# Varying a helical minibinder against a putative flavin-nucleotide-binding protein

The target is a putative flavin-nucleotide-binding protein from bacteria.

Target sequence: MWEPDYEREANYWIEKDAVSKKMNAERLKERIEAFLAERKTCALATACADLVRCTPIEYNYLDGSFYLFSEGGLKFKTLRDNKNVSLAIFDGYSGFGALKGLQVQGTASFIEPFSEEYIKLLDYKKIPIEGMKKLPKAMNLIKVVPKSFDLLDSDLKKEGVDSRQHLDVDN

Starting binder, 72 residues: SNSSEEFEEIVQFLIKELRELLEEFKKKPSEEVKKLIEETAKVFFEVIHVLGKDSEEVREVTKKVKEFKRKN

Predicted complex (target, then binder):
């Protein structure tokens, strides 16, 4: 029975990266930030053992991190045991040659309600802090600190670089 | 755990609060009550958006708040 060469296929990106035309890192960072600012929604991927969740959810990108309000659900079970997450932000298919998407690898944590960081997000979204404090229970807030980005943008070829670009966040 | 009952409690709290504030404003208009309605409404819209909440009560309160904003 046929099977793929899992090891070679998993290492595909190493071979492709060796011959790729790369964008300057600062320009790539600016392009990624512009991409994120133009959009609101992502798919949040969380996993532990044999449970995988892929959740449509809104994000807020602020000061280099993602902030997501959440109601709960099975992602709390996965996130308890595994803080490694991925986000995908992408456009719907719009026709030939119009491919734009972003994959993010990162680590998730829950932000303490009404901590300094929580309040900063409320201010950024122009949500009244005292109104949120009156609630019988605080809204859940997930923070994802990105480790890397993989951008796909077919318009990048017009700039003389490959459509796929990788950015590591400061190591 | 953070069950749907806990978030239903949040939604019902905001519905009750908005109804009471809107009635208070109708009885005695003031800038203080107007500001409270606006602040509570922003919280309400964020909460129902995050929860994807859609009920007859949510629609009713949404209409009343939008009418309030148009008039004031």
């Amino acid at each position: 029975m046929w099977e793929p060469d899992y090891e070679r296929e998993a290492n595909y990106w190493i071979e492709k990266d060796a011959v790729s035309k790369k964008m300057n890192a600062e320009r790539l960072k600016e392009r990624i930030e512009a991409f994120l600012a133009e959009r609101k929604t992502c798919a949040l991927a969380t996993a532990c053992a044999d449970l995988v969740r892929c959740t449509p959810i809104e994000y807020n990108y602020l000061d280099g991190s993602f902030y997501l309000f959440s109601e709960g659900g099975l992602k709390f079970k996965t996130l308890r045991d595994n803080k490694n997450v991925s986000l995908a932000i992408f456009d719907g298919y719009s026709g030939f040659g119009a491919l734009k998407g972003l994959q993010v690898q990162g680590t998730a944590s829950f932000i303490e309600p009404f901590s300094e960081e929580y309040i900063k997000l409320l201010d950024y979204k122009k949500i009244p802090i005292e109104g949120m404090k009156k609630l019988p229970k605080a809204m859940n807030l997930i923070k994802v600190v990105p480790k890397s980005f993989d951008l796909l943008d077919s318009d990048l070829k017009k700039e003389g670089v490959d459509s796929r670009q990788h950015l590591d966040v400061d190591n | 755990s953070n069950s749907s009952e806990e978030f239903e409690e949040i939604v019902q709290f905001l519905i009750k609060e908005l109804r009471e504030l809107l009635e208070e404003f109708k009885k005695k208009p003031s800038e203080e009550v107007k500001k409270l309605i606006e602040e509570t409404a922003k919280v309400f819209f964020e909460v129902i958006h995050v929860l994807g909440k859609d009920s007859e009560e949510v629609r009713e309160v949404t209409k009343k708040v939008k009418e309030f904003k148009r008039k004031n």

The site combines the target's nonpolar Ile127, Pro128, Met132, Leu135, Pro136 and Met139 with Phe69 on a strand. Charged target residues accompany them, including Glu58, Glu71, Lys125, Lys134 and Lys137. The binder meets this surface with its first two helices.

All structures and outcomes here are computed predictions, not laboratory measurements. Every substitution is in the binder, and each mutant is made from and compared with the template, the best design so far.

## 1. Glu46Phe

Glu46, on helix 2, forms a salt bridge with the target's Lys125 and rests against Ile127. The mutant is predicted to bind far better and becomes the template. Phe46 touches target residues Phe69, Ile127 and Met132. Covering these nonpolar groups with an aromatic ring probably outweighs the loss of an exposed salt bridge.

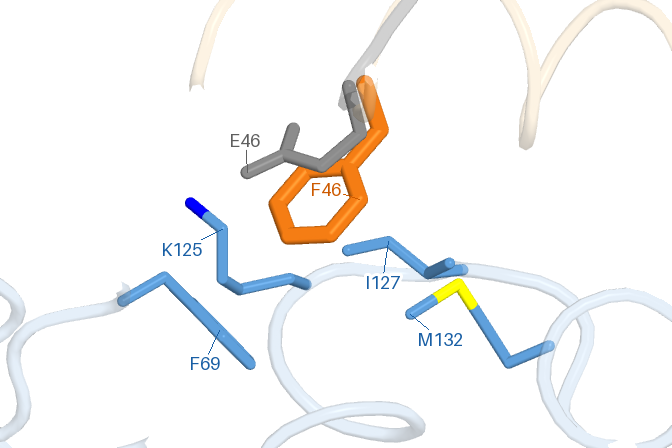
Glu46Phe, with the old side chain in gray, the new one in orange, and target residues Phe69, Lys125, Ile127 and Met132 in blue. Throughout, dashed lines are the polar contacts of just the one model drawn; a bond that most other predictions lack is treated as absent in the text.

## 2. Phe7Asp, Glu39Phe, Phe46Ile

Phe7 touches the target's Glu71, Lys137 and Met139, Glu39 meets its Pro128, and Phe46 covers the nonpolar patch around its Phe69. This mutant is far inferior by the score. It cannot be placed reliably on the target, so no contacts explain the result. Repulsion between Asp7 and the target's Glu71 may contribute, as may losing the ring at position 46.

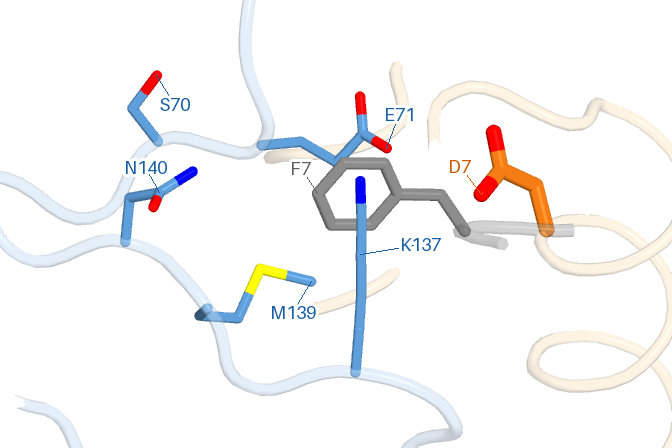
Phe7Asp beside target residues Ser70, Glu71, Lys137 and Met139.

## 3. Ser3Val

Ser3, at the start of helix 1, only grazes the target's Glu71. Predicted binding is essentially unchanged, and the template stays. Val3 reaches the target's Gly72, but this peripheral contact seems to add little.

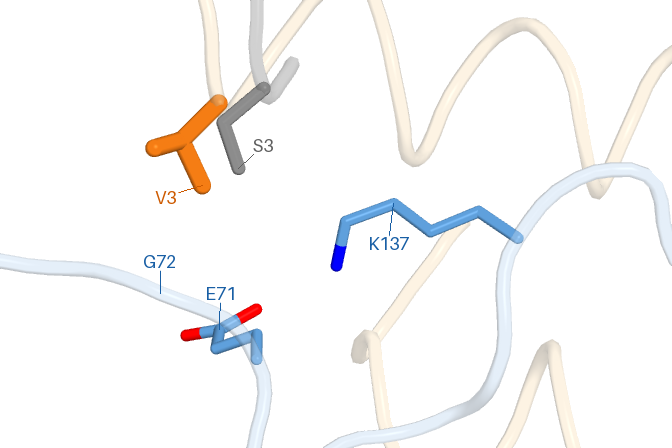
Ser3Val near target residues Glu71, Gly72 and Lys137.

## 4. Leu51Ala

Leu51, on helix 2, makes glancing contact with the target's Glu71 and Met139. Shortening it is expected neither to help nor to hurt, so leucine remains. Ala51 has no consistent target partner, which suggests that this template depends little on that side chain.

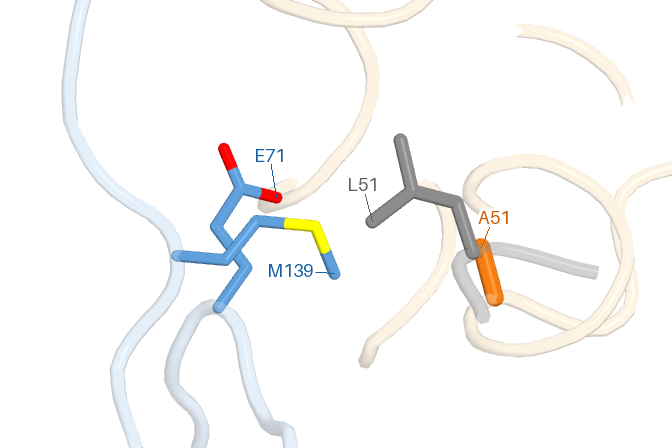
Leu51Ala with target residues Glu71 and Met139.

## 5. Phe13Glu, Phe46Tyr, Val50Ile

Phe13 lies against the target's Lys134, Leu135 and Pro136, while Phe46 and Val50 both touch its Phe69. The combination is predicted to bind far worse. Glu13 makes no lasting contact, Tyr46 loses the target's Met132, and Ile50 keeps valine's partners. A hydroxyl group may suit the nonpolar patch poorly, but the three effects cannot be separated.

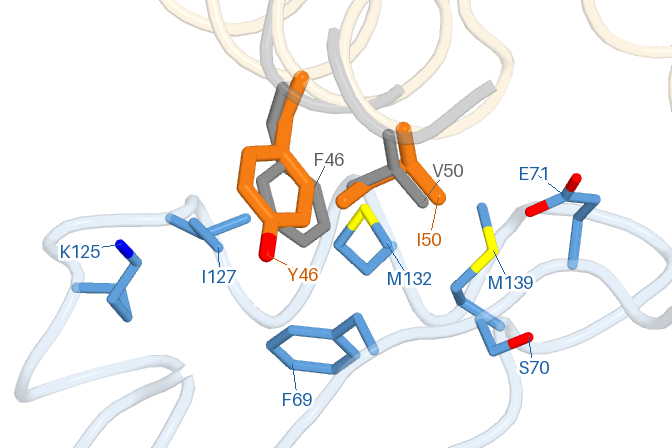
Phe46Tyr and Val50Ile among target residues Phe69, Ile127, Met132 and Met139.

## 6. Glu6Lys

Glu6, on helix 1, rests against the target's Lys137. The mutant is about equal by the score and is not adopted. Lys6 keeps the same contact, so charge at this position appears to matter little in this template.

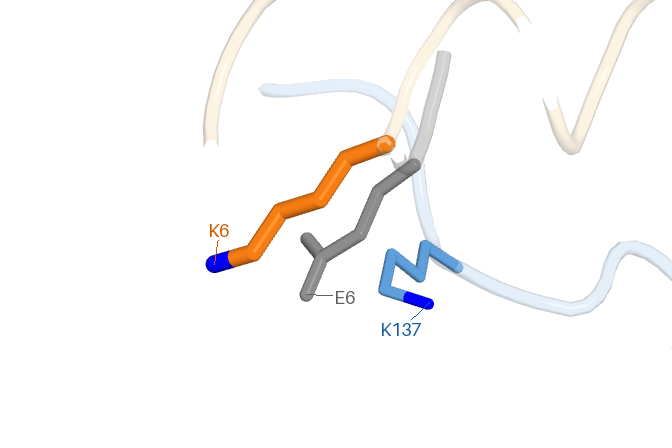
Glu6Lys next to the target's Lys137.

## 7. Ser3Trp, Glu39Val, Phe46Met

Ser3 brushes the target's Glu71, Glu39 touches its Pro128, and Phe46 spans its Phe69, Ile127 and Met132. Together the substitutions are expected to hurt greatly. Trp3 settles against the target's Glu71 and Val39 adds its Glu130, but Met46 misses Phe69, and the binder's His49 no longer packs against the target's Glu58. Flexible methionine may replace a flat ring poorly, though it is not tested alone.

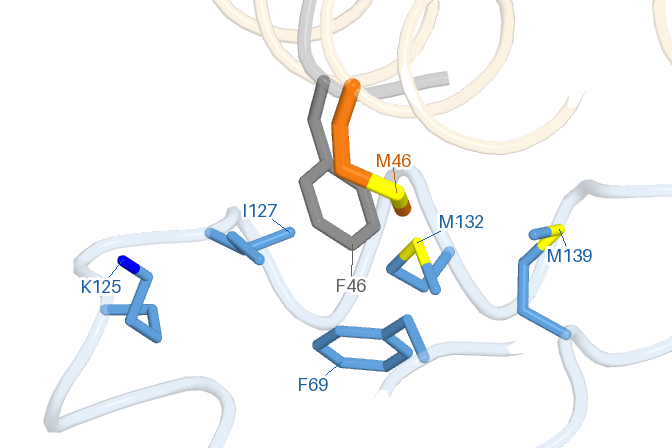
Phe46Met with target residues Phe69, Ile127 and Met132.

## 8. Val43Leu

Val43, on helix 2, nestles among the target's Pro128, Gly131, Met132 and Leu135. With just one added carbon, the mutant is predicted to bind far worse. Leu43 loses Pro128, and the binder's Phe13 loses the target's Lys134. Glycine lets a partner helix approach closely, and leucine, which branches farther from the backbone than valine, probably fits that space badly.

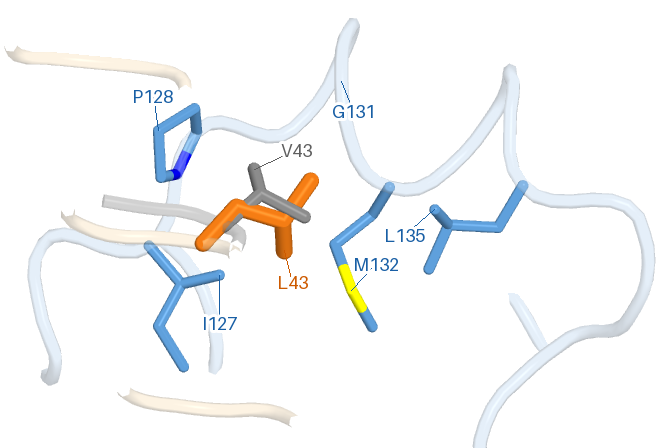
Val43Leu facing target residues Pro128, Gly131, Met132 and Leu135.

## 9. Phe13Asp

Phe13, on helix 1, covers the target's Lys134, Leu135 and Pro136. The mutant is superior by the score, and Asp13 joins Phe46 in the template. Aspartate has no stable target contact, but Ser3 gains a hydrogen bond to the backbone of the target's Glu71, while Phe46 reaches its Met139 and Val50 its Ser70. A small shift of the binder, or distant attraction to the target's Lys134, may be responsible; the local contacts offer no explanation.

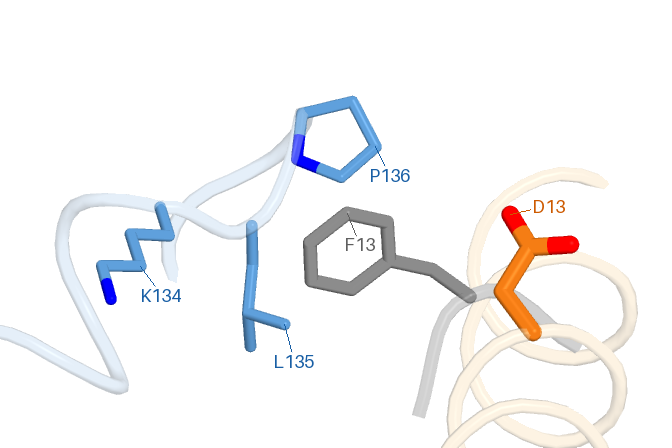
Phe13Asp beside target residues Lys134, Leu135 and Pro136.

## 10. Val43Ile

Val43 still touches the target's Pro128, Gly131, Met132 and Leu135. The mutant is predicted to bind about as well, and valine stays. Ile43 keeps all these partners except Leu135. Isoleucine branches at the beta carbon, as valine does, which may explain why it is tolerated where leucine is not.

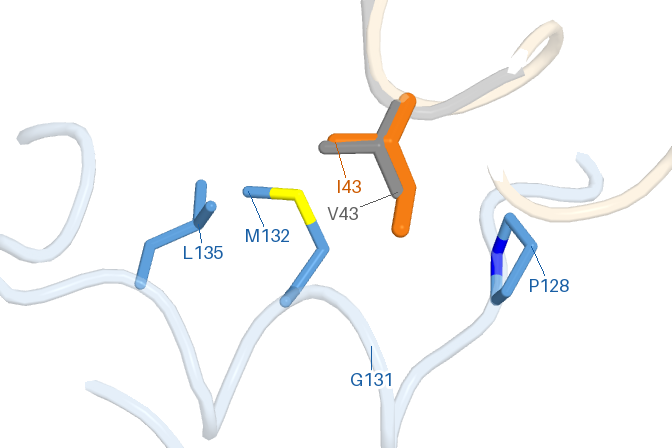
Val43Ile among target residues Pro128, Gly131, Met132 and Leu135.

## 11. Ile10Trp, Lys42Val, Leu51Asn

Ile10 contacts the target's Leu135 and Pro136, Lys42 its Pro128, and Leu51 its Glu71. By the score, the result is far inferior. Trp10 adds the target's Lys137 and Met139, Val42 keeps Pro128, and Asn51 scarcely reaches Glu71. Elsewhere, Ser3 loses its hydrogen bond and Val43 loses the target's Met132. Bulky tryptophan may wedge the surfaces apart, although the other substitutions could share the blame.

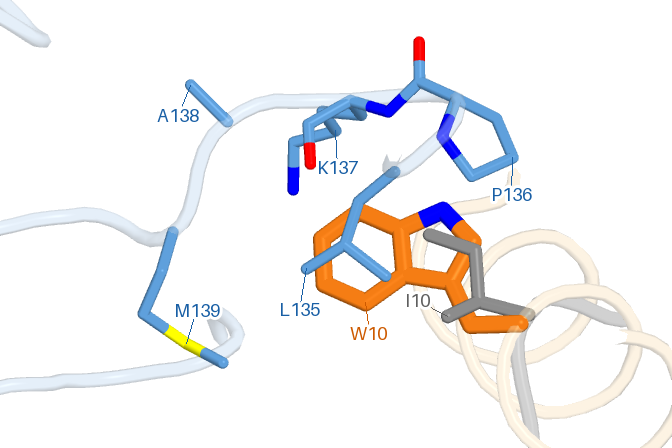
Ile10Trp against target residues Leu135, Pro136, Lys137 and Met139.

## 12. Phe7Asn, Ile10Val, Asp13Phe

Phe7 lies against the target's Glu71, Lys137 and Met139, Ile10 meets its Leu135 and Pro136, and Asp13 has no regular partner. This mutant is predicted to bind better, and all three substitutions enter the template.

Asn7 forms hydrogen bonds with the target's Lys137 and the backbone of its Glu71. Val10 touches the target's Leu135, Lys137 and Met139, and the restored Phe13 regains its earlier contacts. Smaller residues at positions 7 and 10 may let helix 1 settle while the amide satisfies polar groups, but the credit belongs to the set.

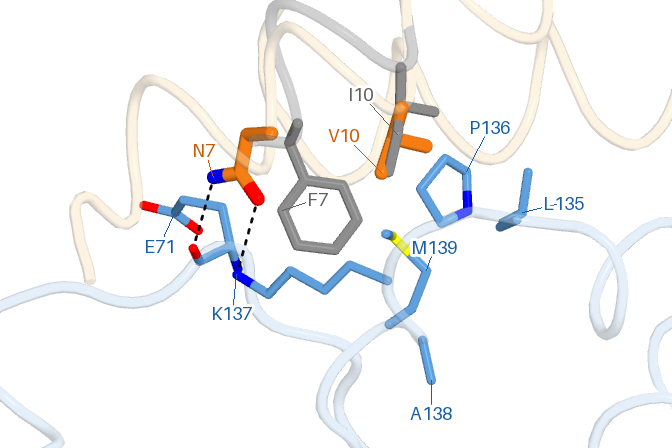
Ile10Val and Phe7Asn with target residues Glu71, Leu135, Lys137 and Met139.

## 13. Val10Leu, Val43Ile, Leu51Asn

Val10 touches the target's Leu135, Lys137 and Met139, Val43 sits by its Gly131, and Leu51 meets its Glu71 and Met139. These substitutions are expected to hurt considerably. Leu10 trades Met139 for Pro136, and Ile43 keeps valine's partners. Asn51 gains a hydrogen bond to the target's Glu71, but Asn7 loses the one to Lys137. Since Val43Ile alone is neutral in an earlier template, suspicion falls mainly on the other two.

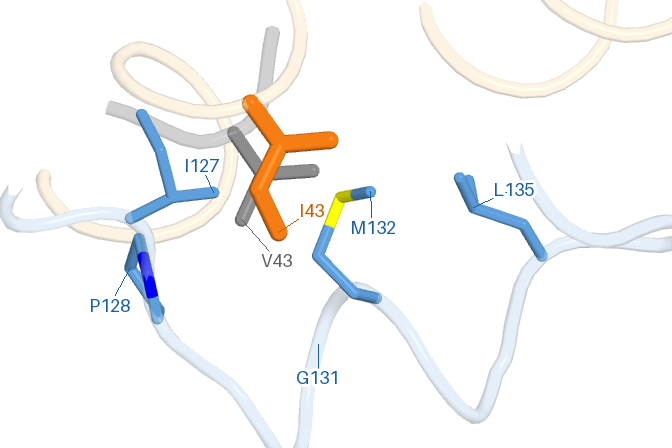
Val43Ile near target residues Ile127, Pro128, Gly131, Met132 and Leu135.

## 14. Glu6Trp, Val10Glu, Glu39Asn

Glu6 now forms a salt bridge with the target's Lys137, Val10 lies against its Leu135, Lys137 and Met139, and Glu39 touches its Pro128. The mutant is predicted to bind far worse. Trp6 and Asn39 keep their neighbors, but the salt bridge and both Asn7 hydrogen bonds disappear. Glu10 ends up near the target's Glu71, so repulsion in place of nonpolar packing is a likely contributor.

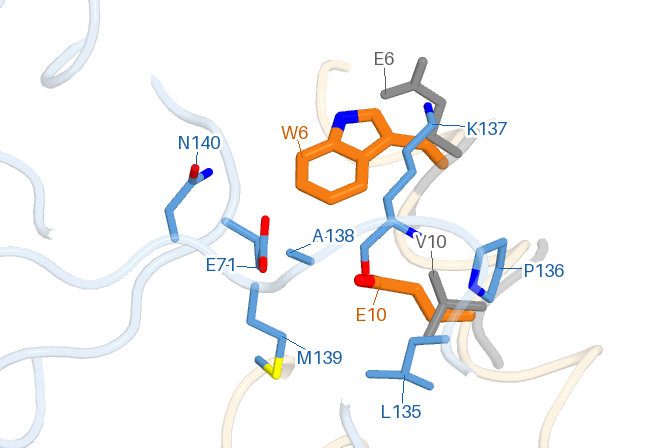
Val10Glu and Glu6Trp beside target residues Glu71, Leu135, Lys137 and Met139.

## 15. Phe13Arg

Phe13 again rests on the target's Lys134, Leu135 and Pro136. The mutant is inferior by the score, and the template stands. Arg13 only skims Lys134, while Glu6 loses its salt bridge and Asn7 its hydrogen bond to the target backbone. Aspartate also gives up the ring's contacts yet is favored, so positive charge near the target's lysines may be the difference, though the templates differ too.

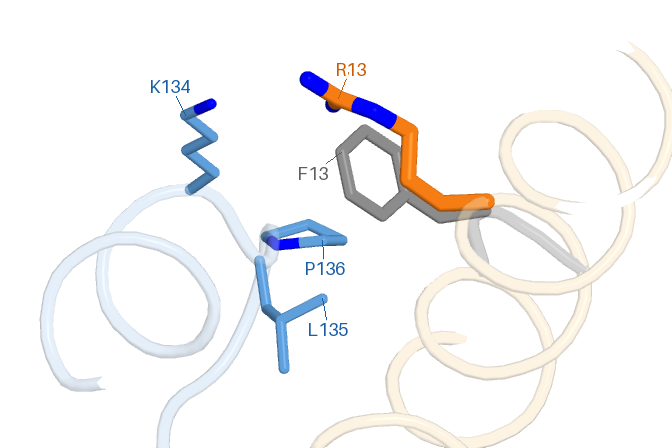
Phe13Arg with target residues Lys134, Leu135 and Pro136.

## The final design

Mutant 12 is the best overall and is predicted to bind far better than the start, with a confidently modelled interface. Its net substitutions are Phe7Asn, Ile10Val and Glu46Phe.

Final sequence: SNSSEENEEVVQFLIKELRELLEEFKKKPSEEVKKLIEETAKVFFFVIHVLGKDSEEVREVTKKVKEFKRKN

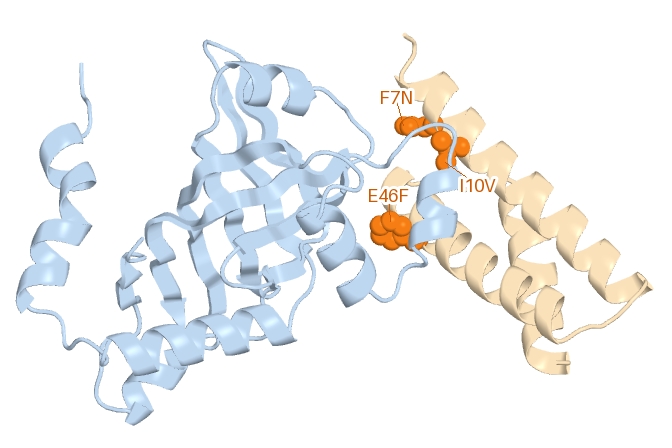
The final complex, with the target in pale blue, the binder in pale orange, and side chains that differ from the start as orange spheres.

## What the target wants from a binder

On helix 2, the predictions favor phenylalanine at position 46, against the target's Phe69, Ile127 and Met132, and a beta-branched residue at position 43. The binder's Val50 extends the nonpolar contact and His49 hydrogen-bonds to the target's Glu58, though neither is varied alone.

On helix 1, they favor a combination of a small amide at position 7, valine at 10 and phenylalanine at 13. Aspartate at 13 is preferred when Phe7 and Ile10 are present, but is untested in the final setting. Positions 3, 6 and 51 each tolerate the single substitution tried.

The clearest choices to avoid are leucine at 43, arginine at 13 and glutamate at 46. On weaker evidence from combined substitutions, the predictions also disfavor tryptophan, leucine or glutamate at 10, aspartate at 7, and isoleucine, methionine or tyrosine at 46.